Researcher: The surface our nanobody covers is a helical face of a histidine kinase from unclassified Candidatus Margulisiibacteriota, possibly just one domain of that protein.

The target is MDNSNSQIALHMPKGEKFLTVARLAASGIASKMNFPQDEIEDIKMALTEACNNTLPSFNECKNNICINFLMQSDKLEITIEDKSQILEKEDYEKKNALGISFIKSLMDEMEYITDKKLGTTIKMSKYKDG

The starting nanobody is QVQLVESGGGLVQAGGSLRLSCTASGYLSNIIIEAWYRQAPGKERELVAAIILRRKFFYADSVKGRFTISRDNTKNTVSLQMDSLKPEDTAVYYCNAEEWNVELGLFEDFWGQGTQVTVSS

Folding the sequences together gives this model.
Amino acid sequence: MDNSNSQIALHMPKGEKFLTVARLAASGIASKMNFPQDEIEDIKMALTEACNNTLPSFNECKNNICINFLMQSDKLEITIEDKSQILEKEDYEKKNALGISFIKSLMDEMEYITDKKLGTTIKMSKYKDG
Amino acid sequence: QVQLVESGGGLVQAGGSLRLSCTASGYLSNIIIEAWYRQAPGKERELVAAIILRRKFFYADSVKGRFTISRDNTKNTVSLQMDSLKPEDTAVYYCNAEEWNVELGLFEDFWGQGTQVTVSS
């Protein structure tokens, strides 16, 4: 019996059609956690923005990504790991600034780590209270 | 089909001001981002300013303090007030609106055709 943390991970190819599977998973998980529908839509939008517009080279599908849903008692935490190399390091934040601001407007917490050789990790959280 | 139409471009001397307007010809029920982009000759299109979820504002560092984005809901118009203009602000300016399609789980983009802004010394 899970006490406080349950985890679901998707390992999937990059691409718009596979992102549909990730959105369905996010919707089901958030519904199971009793998020209201408008917050479920926020989570789906944030996930879509993170993948399509914030991850480098998402639509040039060459590698897989891992999307991890960590179901905690008070929040849902979503981690996206993309090991694709980043060609332009210092412009990353500038090129993704609108998308980052958009995600931060939808989610309660958002962090990202970019590394030229190790890729990008995006972590975002939504609390069940609001 | 929704169409975005820009207006207010033109020629202005450095230090001057212009006000761009963007009017939507249809109704966007689920707007999440409204933005102005610009593209100078030989350069990539870049974000200038945006309204996020109709309540938060974003500005590129190069225009912060000089440009103001605003929305008039009664006229369905988004404006970009451009003050203290510099020659490097010369570009074609495009308005953009993004809508979230709940049924498909996708963002849909709408773009204007652009309006030229030229800032001379």

Numbering runs sequentially along each chain, without an antibody scheme. What are the comparisons based on?

Modeller: Every structure and every verdict on binding is computed, not measured. Each design is built on the incumbent, the best so far, and compared with it.

Researcher: What happens with K56F in CDR2 and V102I in CDR3?

Modeller: The modelled interface deteriorates sharply. Originally, binder Lys56 grazes target Lys104 and Ser105, and binder Val102 grazes target Glu41. With the swaps, the nanobody cannot be placed reliably. Such light contacts don't explain so large a loss, and either swap could be responsible.

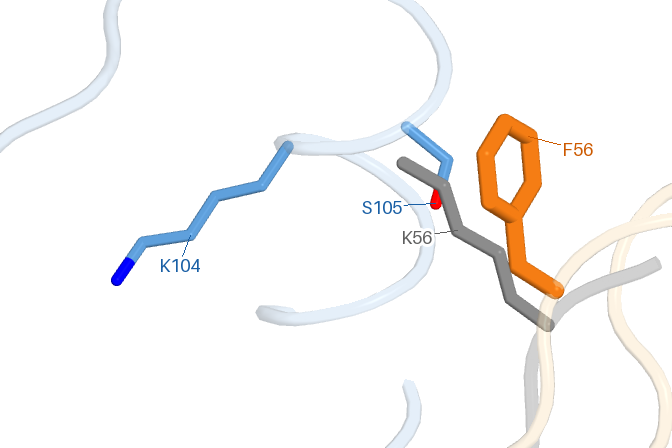
K56F beside target Lys104 and Ser105, with the old side chain gray, the new one orange and target residues blue. These views use one predicted model apiece and draw its polar contacts as dashes; only those that persist from model to model count as bonds in the text.

Researcher: And L106K, in CDR3?

Modeller: The calculation is indifferent, so the incumbent stays. The leucine only brushes target Glu16, and the lysine finds no lasting partner despite that nearby acid. Elsewhere, binder Arg55 gains a hydrogen bond to the backbone of target Ser105. Position 106 of the binder appears peripheral.

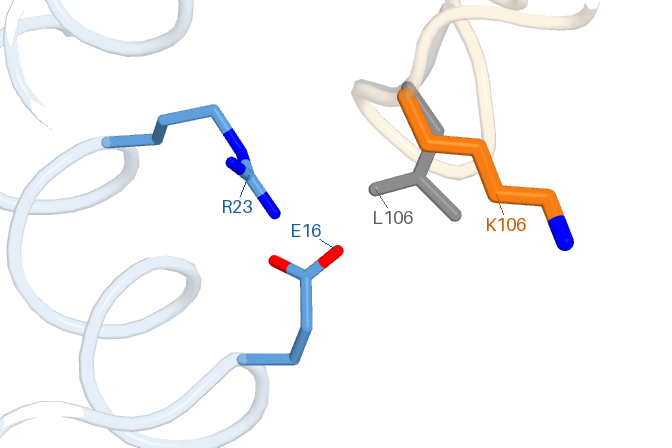
L106K with target Glu16 and Arg23.

Researcher: How does L53Y in CDR2 fare?

Modeller: It is a poorer predicted binder. The leucine rests against target Phe102, Ser105 and Leu106. Tyrosine keeps the last of these, reaches target Met45 and hydrogen-bonds to target Asp42, but leaves Phe102 and Ser105. The new polar contact apparently doesn't repay the lost packing.

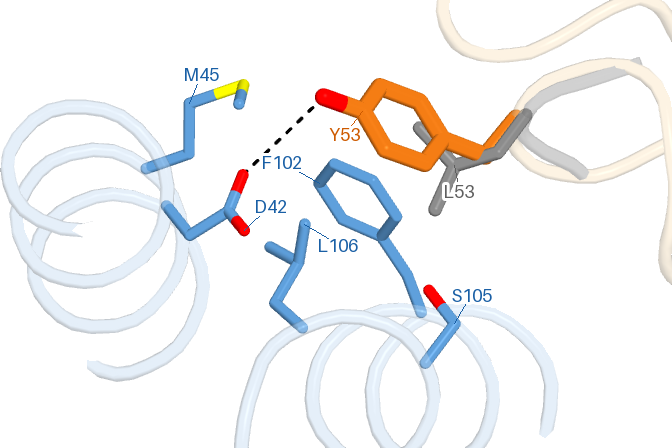
L53Y with target Asp42, Met45, Phe102, Ser105 and Leu106.

Researcher: What about F58Y in CDR2 with L104I in CDR3?

Modeller: That design underperforms in silico. Binder Phe58 lies against target Ala97, which tyrosine hardly reaches. Either side chain at binder position 104 just skims target Arg23, and binder Leu106 now settles against target Glu16. The added hydroxyl may suit the nonpolar alanine poorly, though neither swap is isolated.

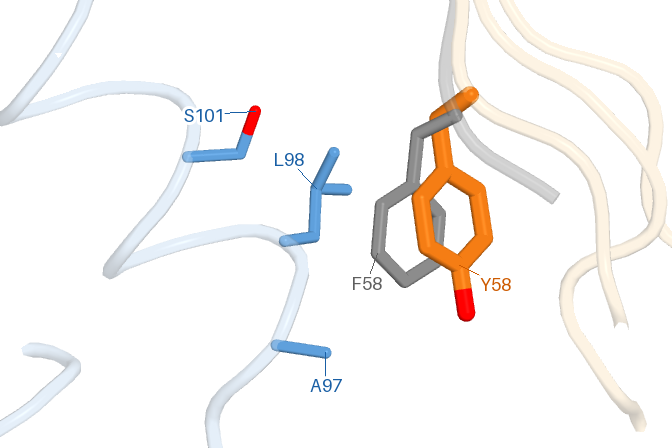
F58Y with target Ala97, Leu98 and Ser101.

Researcher: Take S29P in CDR1 with V102R in CDR3.

Modeller: The prediction is about level, and neither swap is kept. Neither serine nor proline at binder position 29 holds a contact. Where the valine only grazed target Glu41, the long, positive arginine lies against it and forms a salt bridge, yet the pair brings no net gain.

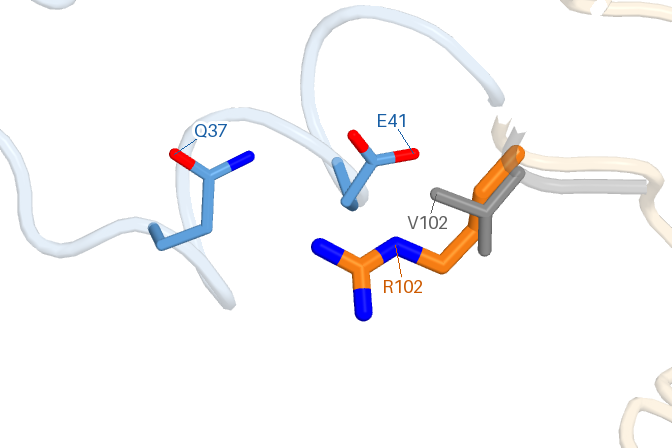
V102R with target Gln37 and Glu41.

Researcher: And V102R with D109N, also in CDR3?

Modeller: The modelled interface improves, making this the incumbent. Binder Arg102 again adds packing and a salt bridge to target Glu41. Binder position 109 has no stable contact before or after, though removing a negative charge might help near an acidic surface. The contacts don't explain why this pairing differs from the previous one.

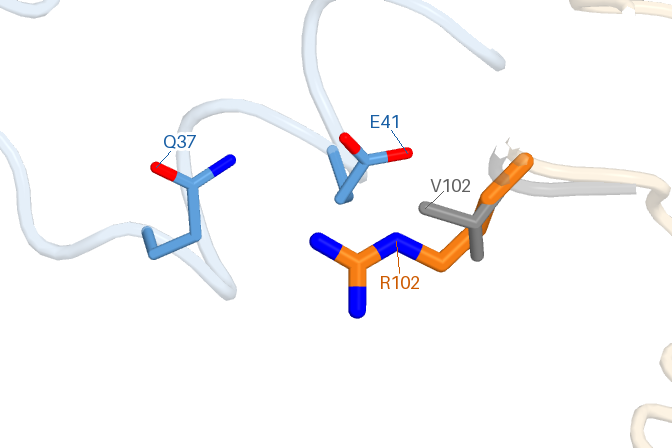
V102R beside target Gln37 and Glu41.

Researcher: What do K56L in CDR2 and F107D in CDR3 do?

Modeller: They are strongly disfavored by the calculation, with no dependable pose. In the incumbent, binder Lys56 lightly touches target Ser101, Lys104 and Ser105, while binder Phe107 nestles among target Met45, Thr48, Glu49 and Phe102. Aspartate would replace that ring with a negative charge near Glu49, a plausible cause, but the lysine swap may contribute.

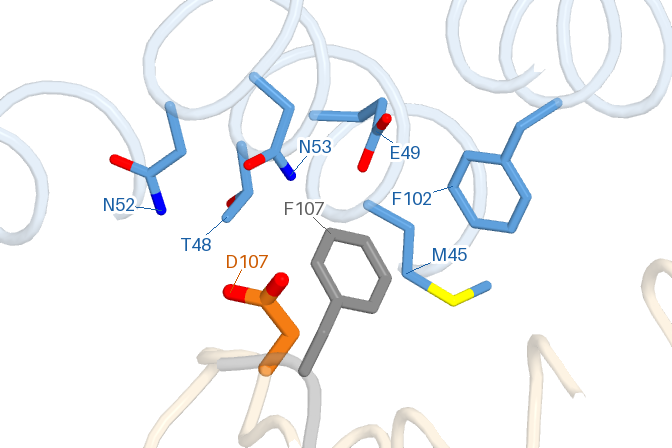
F107D with target Met45, Thr48, Glu49 and Phe102.

Researcher: How about R55G and F58V, both in CDR2?

Modeller: They make little predicted difference, and the incumbent stands. Glycine gives up the arginine's faint contact with target Ser105. Valine meets target Leu98, whereas phenylalanine met target Ala97. Binder Arg54 gains a salt bridge to target Asp42, while binder Ile52 loses target Leu98 and Phe102. Gains and losses may cancel.

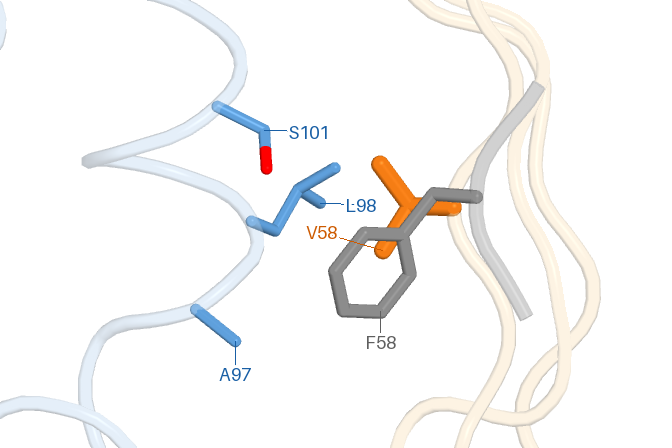
F58V with target Ala97, Leu98 and Ser101.

Researcher: What comes of W100M and G105D in CDR3?

Modeller: The design underperforms badly in silico. Binder Trp100 hydrogen-bonds to target Glu41 and covers target Lys44, Met45 and Thr48, while the backbone of binder Gly105 hydrogen-bonds to target Arg23. After the swaps, no trustworthy pose emerges. Methionine lacks tryptophan's broad ring and hydrogen-bond donor, which could matter, but the two effects can't be separated.

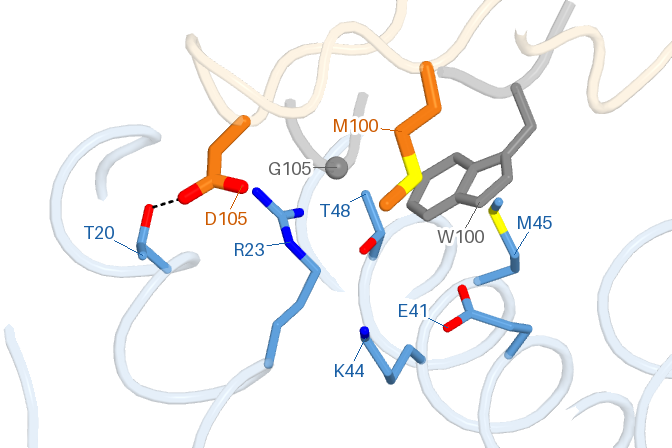
W100M and G105D with target Arg23, Glu41, Lys44, Met45 and Thr48.

Researcher: And W100K with R102Y, in the same loop?

Modeller: It is a much poorer predicted binder. The lysine forms a salt bridge with target Glu41 and keeps target Met45, but loses tryptophan's packing on target Lys44 and Thr48. The tyrosine holds no contact where arginine paired with Glu41. Supplying that charge from another position seemingly can't replace what both residues did.

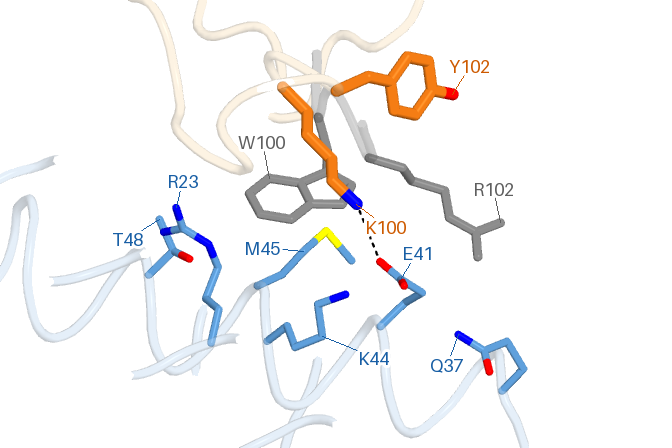
W100K and R102Y with target Glu41, Lys44, Met45 and Thr48.

Researcher: What does F107L do alone in CDR3?

Modeller: The modelled interface deteriorates. Leucine keeps target Thr48 and Glu49 but loses target Met45 and Phe102, although binder Ala50 now meets target Leu98. Being hydrophobic seems insufficient here: the larger ring probably spans the site better.

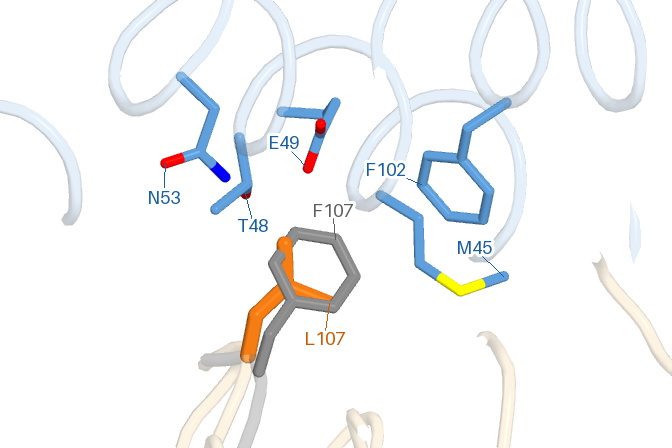
F107L with target Met45, Thr48, Glu49 and Phe102.

Researcher: And W100F alone, also in CDR3?

Modeller: The calculation disfavors it heavily. Phenylalanine retains only target Met45, losing the hydrogen bond to target Glu41 and the packing on target Lys44 and Thr48. Binder Arg102 also stops lying against Glu41. This isolates the tryptophan and suggests that its size, its ring NH or both matter, beyond being aromatic.

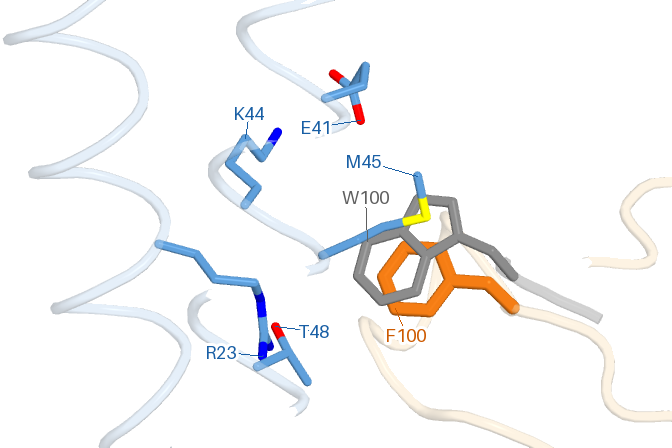
W100F with target Glu41, Lys44, Met45 and Thr48.

Researcher: How does I32V in CDR1 compare?

Modeller: It outperforms the incumbent in silico and takes its place. Both side chains sit against target Phe102, so the contacts don't explain the gain. Valine, one carbon smaller, may simply fit more comfortably.

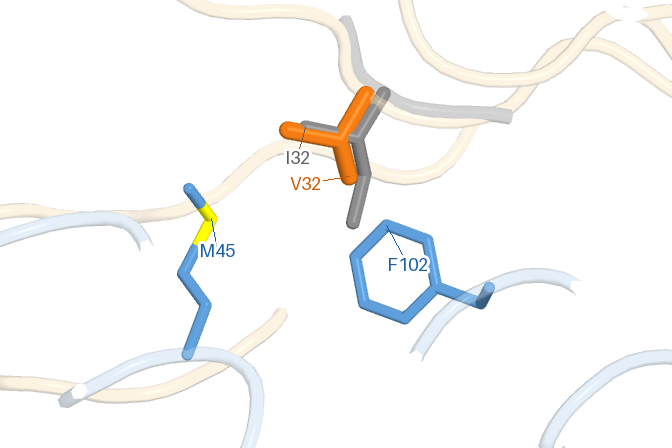
I32V with target Met45 and Phe102.

Researcher: What about I52T in CDR2 with L104S in CDR3?

Modeller: That is a poorer predicted binder. Binder Ile52 contacts target Leu98, Ser101 and Phe102, and threonine keeps only Phe102. Serine skims target Arg23 as the leucine did. Binder Leu53 loses target Ser105 and Leu106, and binder Arg102 loses its salt bridge to target Glu41, while binder Arg54 gains one to target Asp42. A smaller, polar residue may loosen CDR2's hydrophobic packing, though either swap could contribute.

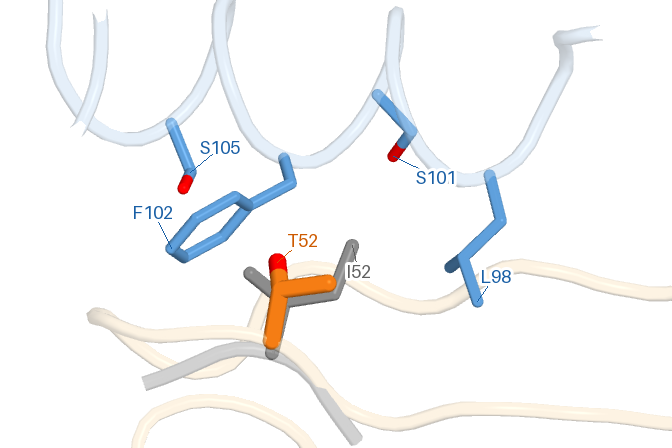
I52T with target Leu98, Ser101, Phe102 and Ser105.

Researcher: And L53F with F58V, in CDR2?

Modeller: The modelled interface is essentially as good as before, so the incumbent remains. Binder Phe53 trades target Ser105 for Met45 while keeping target Phe102 and Leu106. Binder Val58 again meets target Leu98 instead of Ala97, and binder Lys56 gains a hydrogen bond to the backbone of target Ser101. Unlike the earlier tyrosine, phenylalanine preserves the Phe102 contact, which may be why it is tolerated in this pair.

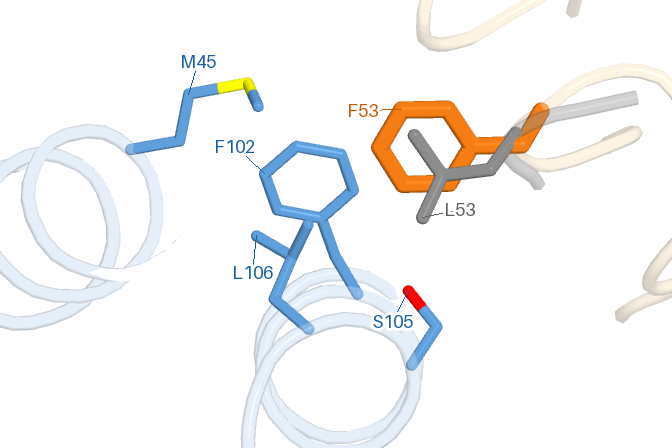
L53F with target Met45, Phe102, Ser105 and Leu106.

Researcher: What happens with I33W in CDR1 and K56I in CDR2?

Modeller: The design is strongly disfavored by the calculation. Binder Ile33 fits against target Leu98 and Phe102, and binder Lys56 brushes target Ser101, Lys104 and Ser105. Afterwards, the nanobody has no credible placement. Tryptophan may be too bulky there. However, every design with a hydrophobic replacement for Lys56 loses its pose, always alongside another swap, so that is suspect too.

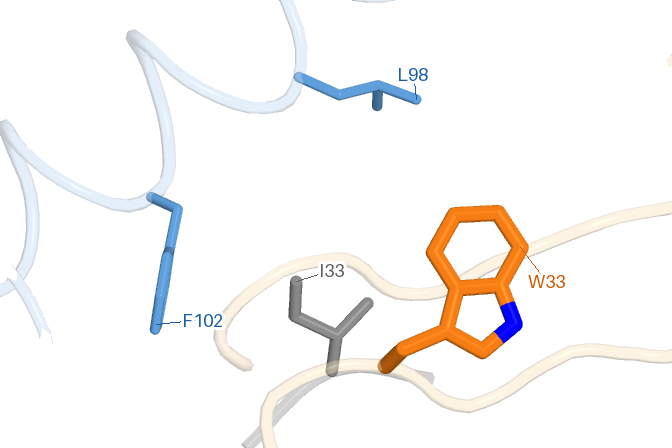
I33W with target Leu98 and Phe102.

Researcher: How do E98M and G105E in CDR3 fare?

Modeller: The modelled interface improves, and both swaps are kept. Binder Glu98 sits near the like-charged target Glu49, whereas methionine removes that charge and lies against target Phe102. Binder Glu105 keeps glycine's backbone hydrogen bond to target Arg23, packs against that residue, and forms salt bridges with it and target Lys44. Both changes make chemical sense, but neither can be credited alone.

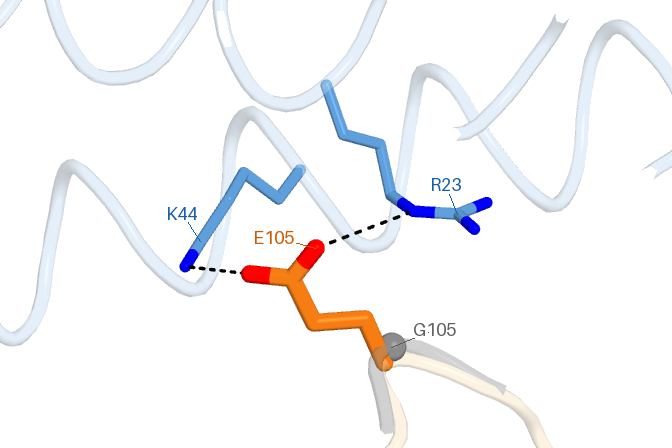
G105E with target Arg23 and Lys44.

Researcher: Which design is best overall?

Modeller: That one, carrying I32V, E98M, V102R, G105E and D109N. It is a far better predicted binder than the start, with a confidently modelled interface.

Its sequence is QVQLVESGGGLVQAGGSLRLSCTASGYLSNIVIEAWYRQAPGKERELVAAIILRRKFFYADSVKGRFTISRDNTKNTVSLQMDSLKPEDTAVYYCNAMEWNRELELFENFWGQGTQVTVSS

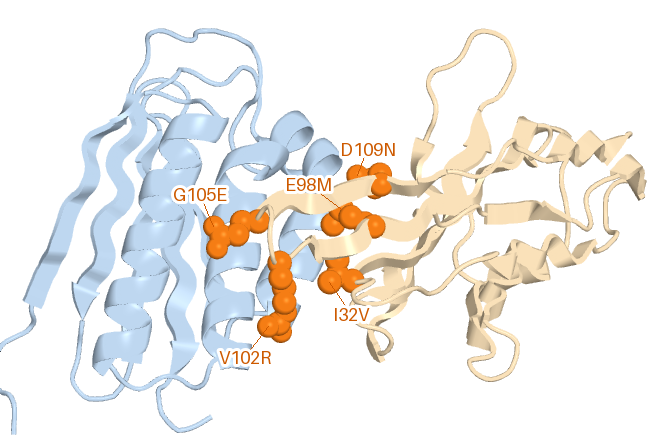
The whole final complex, with the target pale blue, the binder pale orange and side chains that differ from the start as orange spheres.

Researcher: So what does this target want from a binder?

Modeller: The predictions favor large aromatics at two CDR3 positions. Binder Trp100 covers target Lys44, Met45 and Thr48 and hydrogen-bonds to target Glu41, while binder Phe107 spans target Met45, Thr48, Glu49 and Phe102. Around target Leu98 and Phe102, they favor moderately sized nonpolar side chains: binder Val32, Ile33, Ile52, Leu53 and Met98, supported by framework Leu47.

Matched charges also appear helpful, though the evidence comes from paired swaps. Binder Glu105 faces target Arg23 and Lys44, and binder Arg102 lies against target Glu41, albeit without its salt bridge in the final model.

The predictions argue against shrinking binder Trp100 or Phe107, and against tyrosine at binder position 53. More tentatively, avoid polar residues at binder position 52, bulk at 33, hydrophobic replacements for binder Lys56, and acids near target Glu49. An added hydrogen bond or salt bridge is not by itself enough for better predicted binding, especially when it costs packing.